Shaping a Minibinder Against a Helix-Turn-Helix Protein

The surface covered by the binder was mostly helical, with hydrophobic side chains lying among charged and polar ones. It belonged to a helix-turn-helix domain-containing protein from Alphaproteobacteria. All structures and binding effects described here were inferred by computation, not measured.

Target sequence: MDGAVARAVKLINDGALDAESVVSLAMRLGISSRHLARLFERYVGATPRQLAKTLRVQRAKRLLDAGGRTMTDIAFQAGFGSLRRFNAAFAEFYGRAPSSLRAKKNRG

Starting minibinder, 66 residues: MSEEEKRRFLSFNLIVFLMGFGESREKVEEYVKKSSLEEIKEKLREGLKEFPKYPFKRFRKYVEED

Co-folded model of the target and the binder:
Amino acid sequence: MDGAVARAVKLINDGALDAESVVSLAMRLGISSRHLARLFERYVGATPRQLAKTLRVQRAKRLLDAGGRTMTDIAFQAGFGSLRRFNAAFAEFYGRAPSSLRAKKNRG
Amino acid sequence: MSEEEKRRFLSFNLIVFLMGFGESREKVEEYVKKSSLEEIKEKLREGLKEFPKYPFKRFRKYVEED
Repeated sequence: MDGAVARAVKLINDGALDAESVVSLAMRLGISSRHLARLFERYVGATPRQLAKTLRVQRAKRLLDAGGRTMTDIAFQAGFGSLRRFNAAFAEFYGRAPSSLRAKKNRG
Repeated sequence: MSEEEKRRFLSFNLIVFLMGFGESREKVEEYVKKSSLEEIKEKLREGLKEFPKYPFKRFRKYVEED
């Protein structure tokens, strides 16, 4: 269990790859981007970018379940650069659009 | 993969999964540290059922056996 992988996961979960590159993240950790990629393959089983996308979708799901936010607010608070990207990633993970899920849970 | 490496791999994947639901990393790490390997596997199986397109599929082979 390497401290670099643990630090990378924490930083990504806090939004690091929302605005900066994998190369920049690796530099902050004091390692090459290639080394970071190998650590992620070994210990996570996914790339840093795939992890970031997964965490954004999971954050979006939590925000959706909490209620009281527009789809646009959810997308940007979860770390997506556009509503279109949010909708696409969410559907990839959950098999349906976020608006479809909210409509079913509306005022239960 | 050694048993210790397998446990690290599955533990890390469970940490990542649970952090995505807003759990603090510290709480998740403590949960995983005290959990048996079978408890970790079961939590990952439950996560896969909830998220059918979860992209971290490599751990599946270690949790679908037995």

Each mutant was made from the best design so far, the incumbent, and compared with it. Mutations always refer to the binder.

The first mutant combined R25E and K53G, and the model judged it more likely to bind. The starting design could not be placed reliably on the target. Now Glu25, in the binder's second helix, formed a salt bridge with target Lys10, and Gly53, in a loop, made a backbone-to-backbone hydrogen bond with target Phe93. An acid complements lysine, and glycine allows unusual backbone angles, so either mutation could have helped. Both were kept.

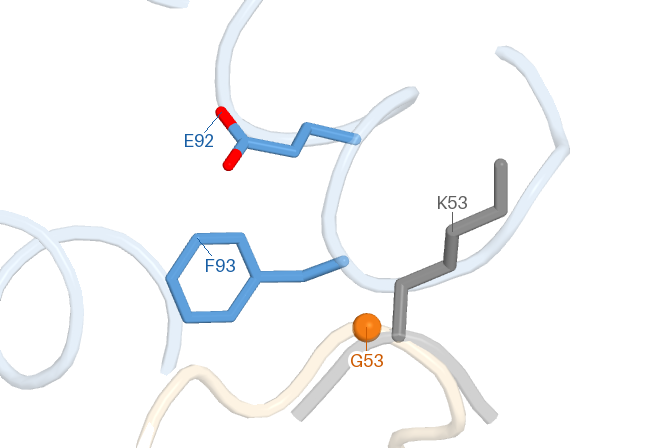
K53G beside target Glu92 and Phe93, with the old side chain in gray, the new residue in orange and target residues in blue. Dashes in these pictures mark polar contacts in a single prediction; the text goes by what most predictions agree on, which may be fewer bonds.

I15V left the predicted likelihood of binding about the same. Both side chains lay against target Met1 from the binder's first helix, so isoleucine's extra carbon appeared dispensable. The incumbent stayed.

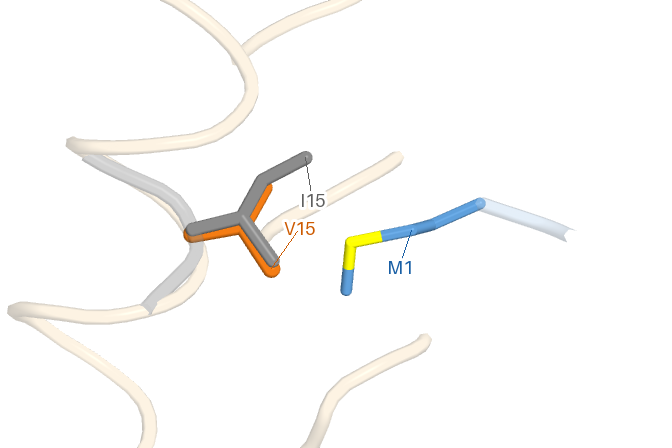
I15V beside target Met1.

With F9L, the design was about as likely to bind, by the model. Leucine rested on target Tyr43 as phenylalanine had, suggesting that this first-helix contact did not require an aromatic ring. Phe9 was retained.

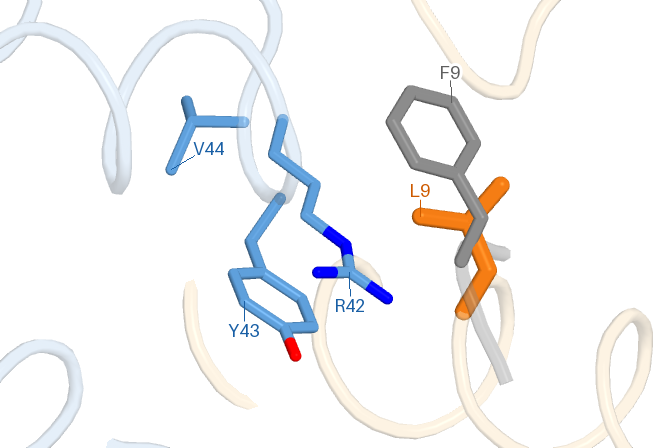
F9L with target Arg42, Tyr43 and Val44.

F51M made binding more likely in the model. In the binder's loop, phenylalanine had contacted target Gln58 and Tyr94, and methionine reached Val57 and Phe93 as well. Its flexible chain probably fitted this patch better than a rigid ring. Although binder Gly20 lost a backbone hydrogen bond to target Arg62, the mutant became the incumbent.

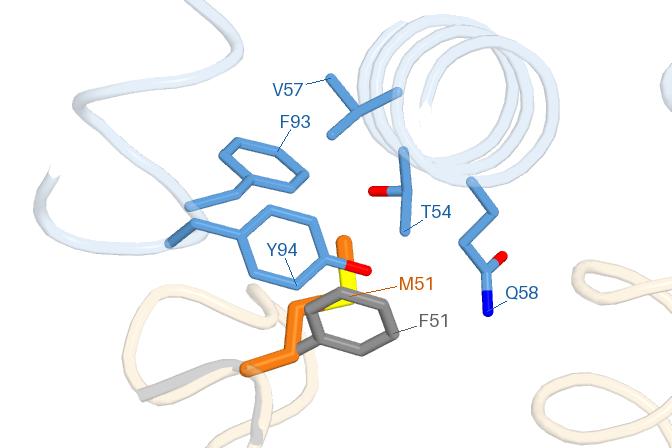
F51M among target Thr54, Val57, Gln58, Phe93 and Tyr94.

Together, M51A and P55W were predicted to make binding far less likely. Met51 had covered the patch just described, and binder Pro55 had lain against target Thr54 and Phe93, but the mutant had no dependable placement at all. Alanine removed hydrophobic surface, while tryptophan added bulk and released proline's backbone constraint. Either could have upset the loop, and both were discarded.

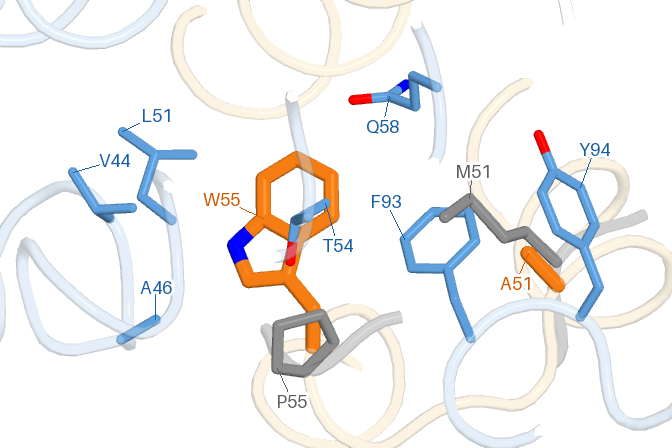
P55W and M51A with target residues including Thr54, Gln58, Phe93 and Tyr94.

The mutant carrying M19L and P52D was less likely to bind, by the model. Met19 had only grazed target Lys10 and Asn13, as Pro52 had target Phe93 and Tyr94. Leu19 gained a backbone hydrogen bond to target Asn13, and Asp52 one to target Phe93. These gains did not explain the decline, and the incumbent stood.

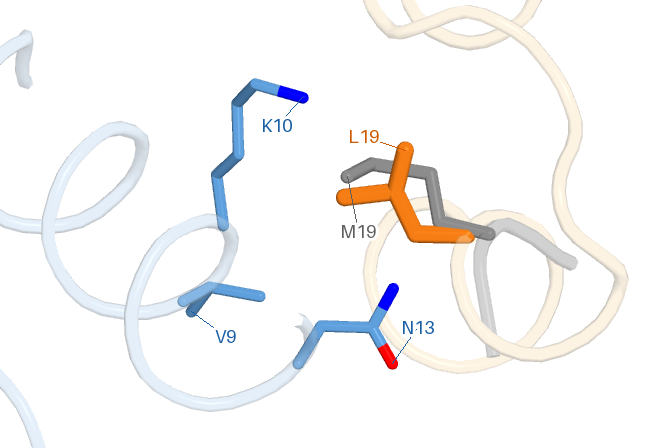
M19L near target Val9, Lys10 and Asn13.

F17L lowered the modelled likelihood of binding. The backbone hydrogen bond from this first-helix position to target Gln58 survived, but binder Phe21 lost contact with target Lys61, and binder Met51 with target Val57. The ring may have braced neighbouring parts of the interface, and Phe17 stayed.

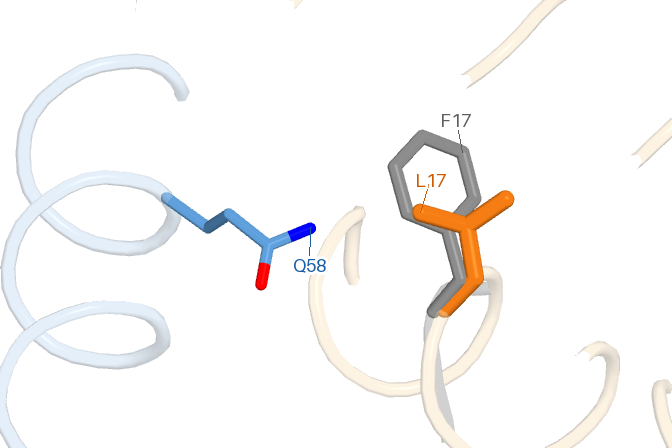
F17L beside target Gln58.

For V16W, the model found binding less likely. Valine, in the first helix, had sat against target Val9. Tryptophan also reached target Lys10, and binder Pro55 picked up target Gln50, but binder Phe12 parted from target Ala6. The large ring perhaps shifted the helix unfavourably despite the added contacts. It was not kept.

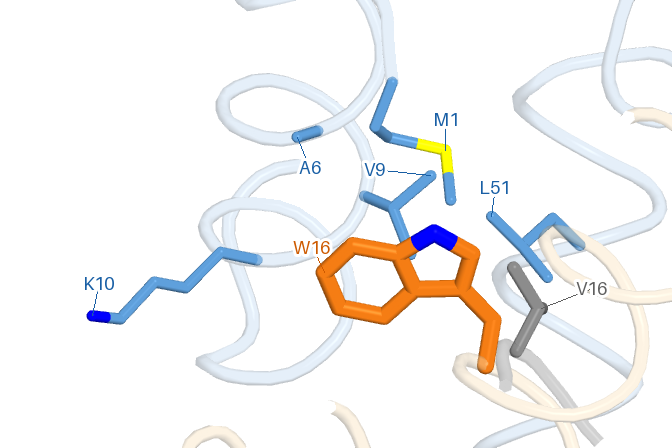
V16W with target residues including Ala6, Val9 and Lys10.

F12G made binding neither more nor less likely in the prediction. Phenylalanine had spread over target Met1, Val5, Ala6 and Tyr43, whereas glycine merely brushed Met1. The binder's Glu25 salt bridge also vanished, and its Arg8 approached the like-charged target Arg42. New contacts, from binder Phe9 to target Val44 and binder Ile15 to target Met1, may have compensated. The incumbent was unchanged.

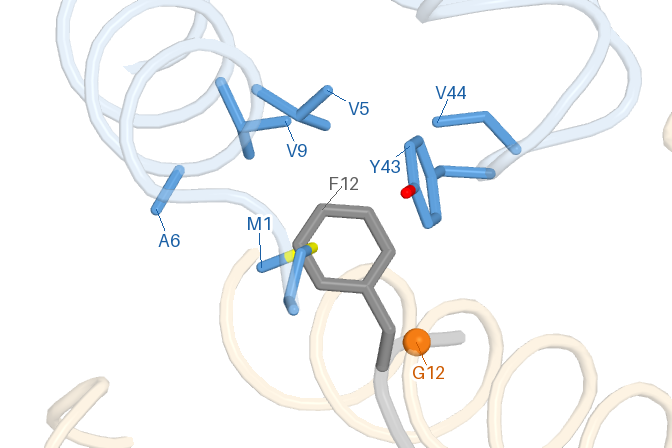
F12G with target residues including Met1, Val5, Ala6 and Tyr43.

Pairing G22E with M51H gave a design computed to be less likely to bind. Loop position 22 only skimmed target Arg62 before and after. His51 contacted and hydrogen-bonded to target Tyr94 but gave up Val57, Gln58 and Phe93, while binder Met19 gained target Val9. A polar ring plausibly suited the patch less than methionine, although the two mutations were not separated. Neither was adopted.

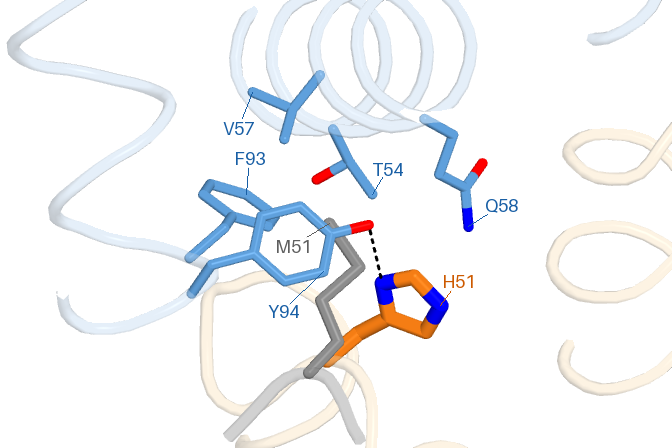
M51H among target Thr54, Val57, Gln58, Phe93 and Tyr94.

V16I with F56Y was more likely to bind, according to the model. Ile16 kept valine's contact with target Val9 and added Val44. In the loop, Phe56 had scarcely reached target Val44, whereas Tyr56 settled against Val44, Ala46 and Leu51. Binder Phe9 also gained target Val44 and Gly45. The modestly larger side chains seemed to fill out the interface, and the pair was carried forward.

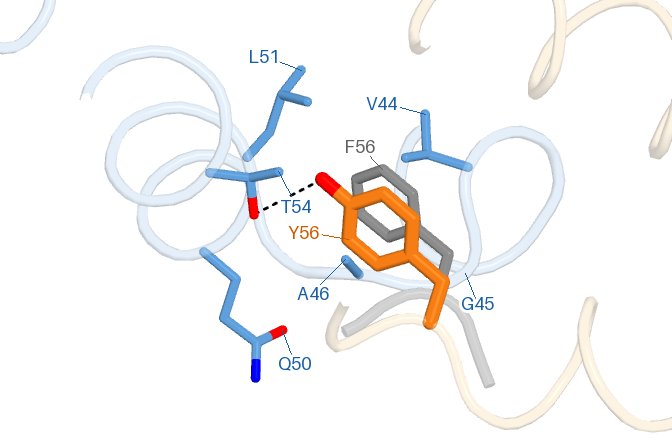
F56Y with target residues including Val44, Ala46, Leu51 and Thr54.

The model rated the combination of F12L and F17L less likely to bind. Leu12 held target Tyr43 but lost Val5, Ala6, Val9 and Val44. Leu17 kept the backbone bond to target Gln58, yet the contacts with target Lys61 and Val57 lost in the earlier F17L mutant went again, and binder Asn13 lost its hydrogen bond to the backbone of target Tyr43. Since F17L alone had been unfavourable, the decline could not be pinned on F12L. Both were dropped.

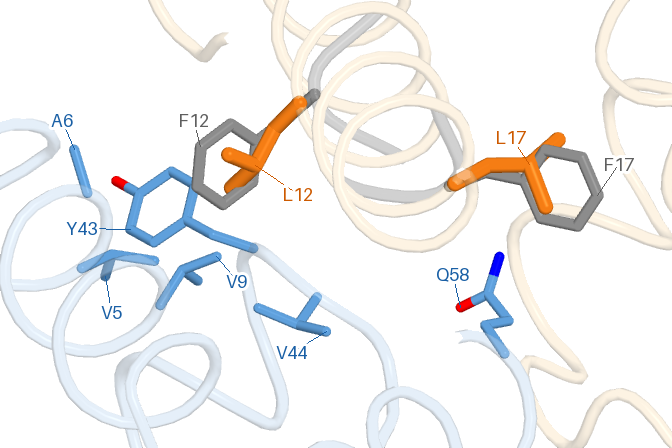
F12L and F17L with target Val5, Ala6, Val9, Tyr43, Val44 and Gln58.

F59L raised the computed likelihood of binding. Neither side chain, in the binder's fourth helix, made lasting contact with the target. Binder Tyr54 gained target Phe93, while the salt bridge from binder Glu50 to target Lys61 disappeared, along with contacts to target Val57 and Leu51. The contacts offered no clear explanation, and the effect may have been indirect. Leu59 joined the incumbent.

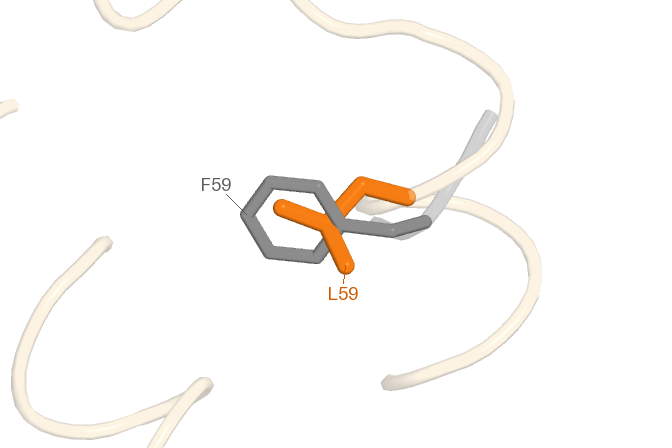
F59L, with no target residue close enough to be drawn.

With L44W and Y54F, binding became more likely in the model. Binder position 44, in the third helix, had no persistent target contact in either form. Tyr54 had touched target Thr54 and Phe93, and Phe54 kept only Phe93. Binder Asn13 and Phe17 gained packing against target Val44 and Gln58 respectively, though binder Phe12 lost some packing and binder Glu5 lost a salt bridge to target Arg42. The interface may have resettled, through either mutation or both. Both were kept.

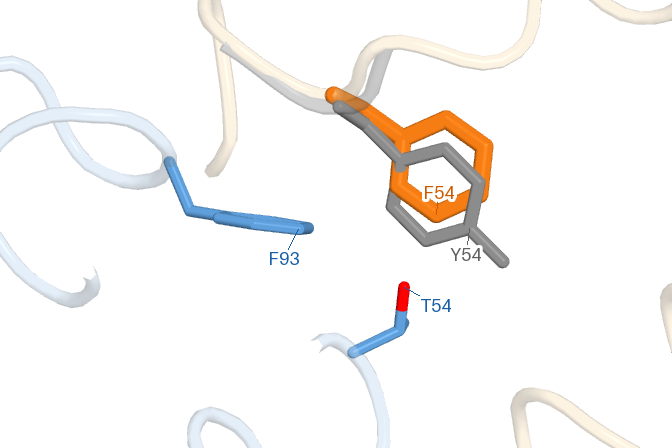
Y54F beside target Thr54 and Phe93.

N13Q and Y56F produced a mutant far less likely to bind, by the model. Binder Asn13 had hydrogen-bonded to the backbone of target Tyr43 and Val44, but the longer glutamine bonded only to Val44. Tyr56, by now lying against target Ala46, Gln50 and Thr54, had hydrogen-bonded to Thr54. Phenylalanine lacked that bond and lay against target Val44, Ala46 and Leu51. Either polar loss could have mattered, and the incumbent remained.

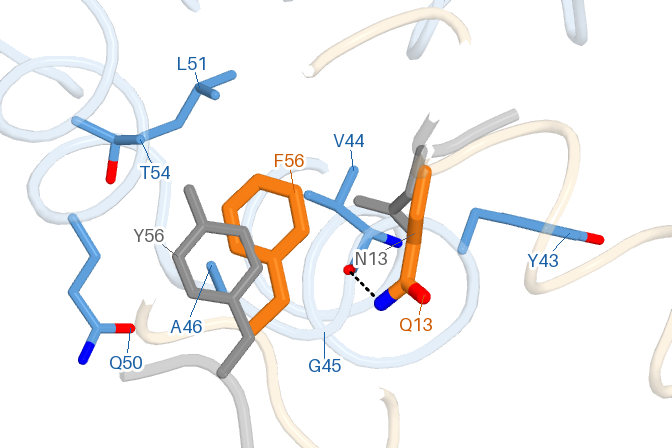
Y56F and N13Q with target residues including Tyr43, Val44, Ala46 and Thr54.

E50Y brought no real change in the predicted likelihood of binding. In the incumbent, Glu50 of the third helix again formed a salt bridge with target Lys61, and it also touched target Tyr94. Tyrosine offered a hydrogen bond to Lys61 instead, while binder Arg58 traded a hydrogen bond to the backbone of target Arg42 for a salt bridge with target Glu41. The exchanges apparently balanced, and Glu50 stayed.

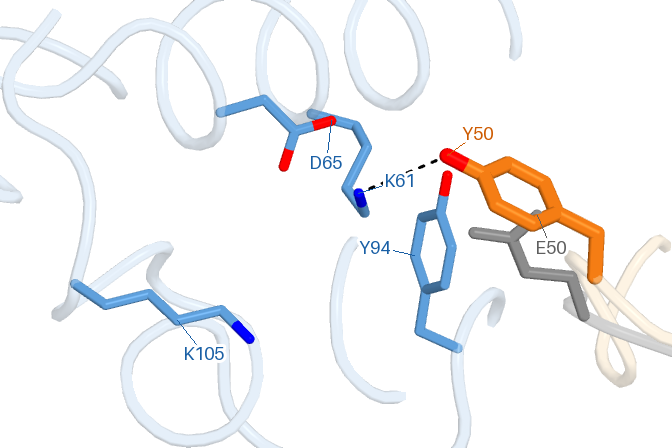
E50Y with target Lys61, Asp65, Tyr94 and Lys105.

Y56F alone made binding far less likely in the model. The ring again left target Gln50 and Thr54 for Val44 and Leu51, keeping Ala46 but losing the hydrogen bond to Thr54. Binder Asn13 lost its bond to target Val44, and binder Phe54 and Pro55 lost target Phe93 and Gln50 respectively. Removing the hydroxyl thus sufficed for a large decline without N13Q, probably because it held the loop in register. Tyr56 was retained.

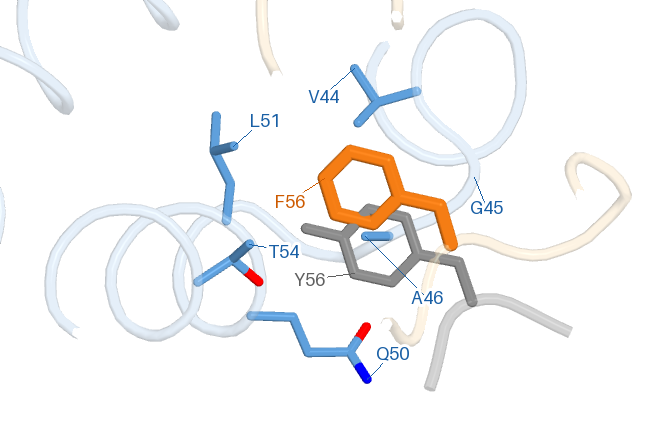
Y56F with target residues including Val44, Ala46, Gln50, Leu51 and Thr54.

F21H with R58K was predicted to be less likely to bind. Phe21 had rested against target Gln58 and Lys61, with a backbone hydrogen bond to Arg62, while binder Arg58 had hydrogen-bonded to the backbone of target Glu41 and Arg42. Both replacements made only glancing contacts. Histidine is less hydrophobic than phenylalanine, and lysine lacks arginine's broad array of hydrogen-bond donors, so either could have been responsible. Neither was kept.

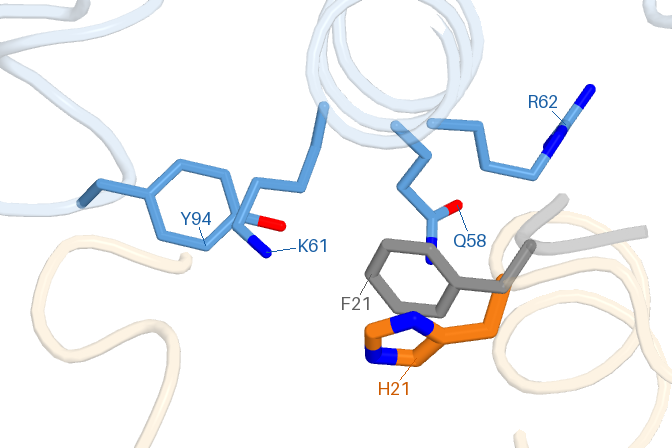
F21H near target Gln58, Lys61, Arg62 and Tyr94.

The best design overall carried V16I, R25E, L44W, F51M, K53G, Y54F, F56Y and F59L. By the model, it was far more likely to bind than the starting design, and its interface was predicted with confidence.

Final sequence: MSEEEKRRFLSFNLIIFLMGFGESEEKVEEYVKKSSLEEIKEKWREGLKEMPGFPYKRLRKYVEED

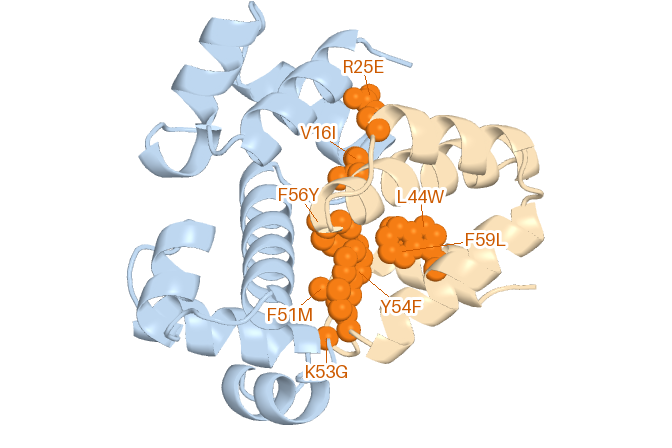
The final complex, with the target in pale blue, the binder in pale orange and side chains that differ from the start as orange spheres.

The predictions favoured a binder that held this target mainly through its first helix and the loop at positions 51 to 56. In the loop, they favoured a flexible hydrophobic methionine at 51 against target Phe93 and Tyr94 and, most clearly, a tyrosine at 56 able to hydrogen-bond to target Thr54. Between these, Gly53, Phe54 and Pro55 met target Phe93. Along the helix, they favoured phenylalanine at 17 and a modest branched side chain at 16 against target Val9. Binder Asn13, Phe21, Glu25 and Arg58 supplied hydrogen bonds, packing and charge pairing, though they were tested only in paired mutations. Binder positions 9, 12, 15 and 50 tolerated the single changes tried.

The changes to avoid, by the model, were removal of the hydroxyl at 56, leucine at 17 and tryptophan at 16. With less certainty, the same applied to a small or polar residue at 51 and to replacement of the loop prolines.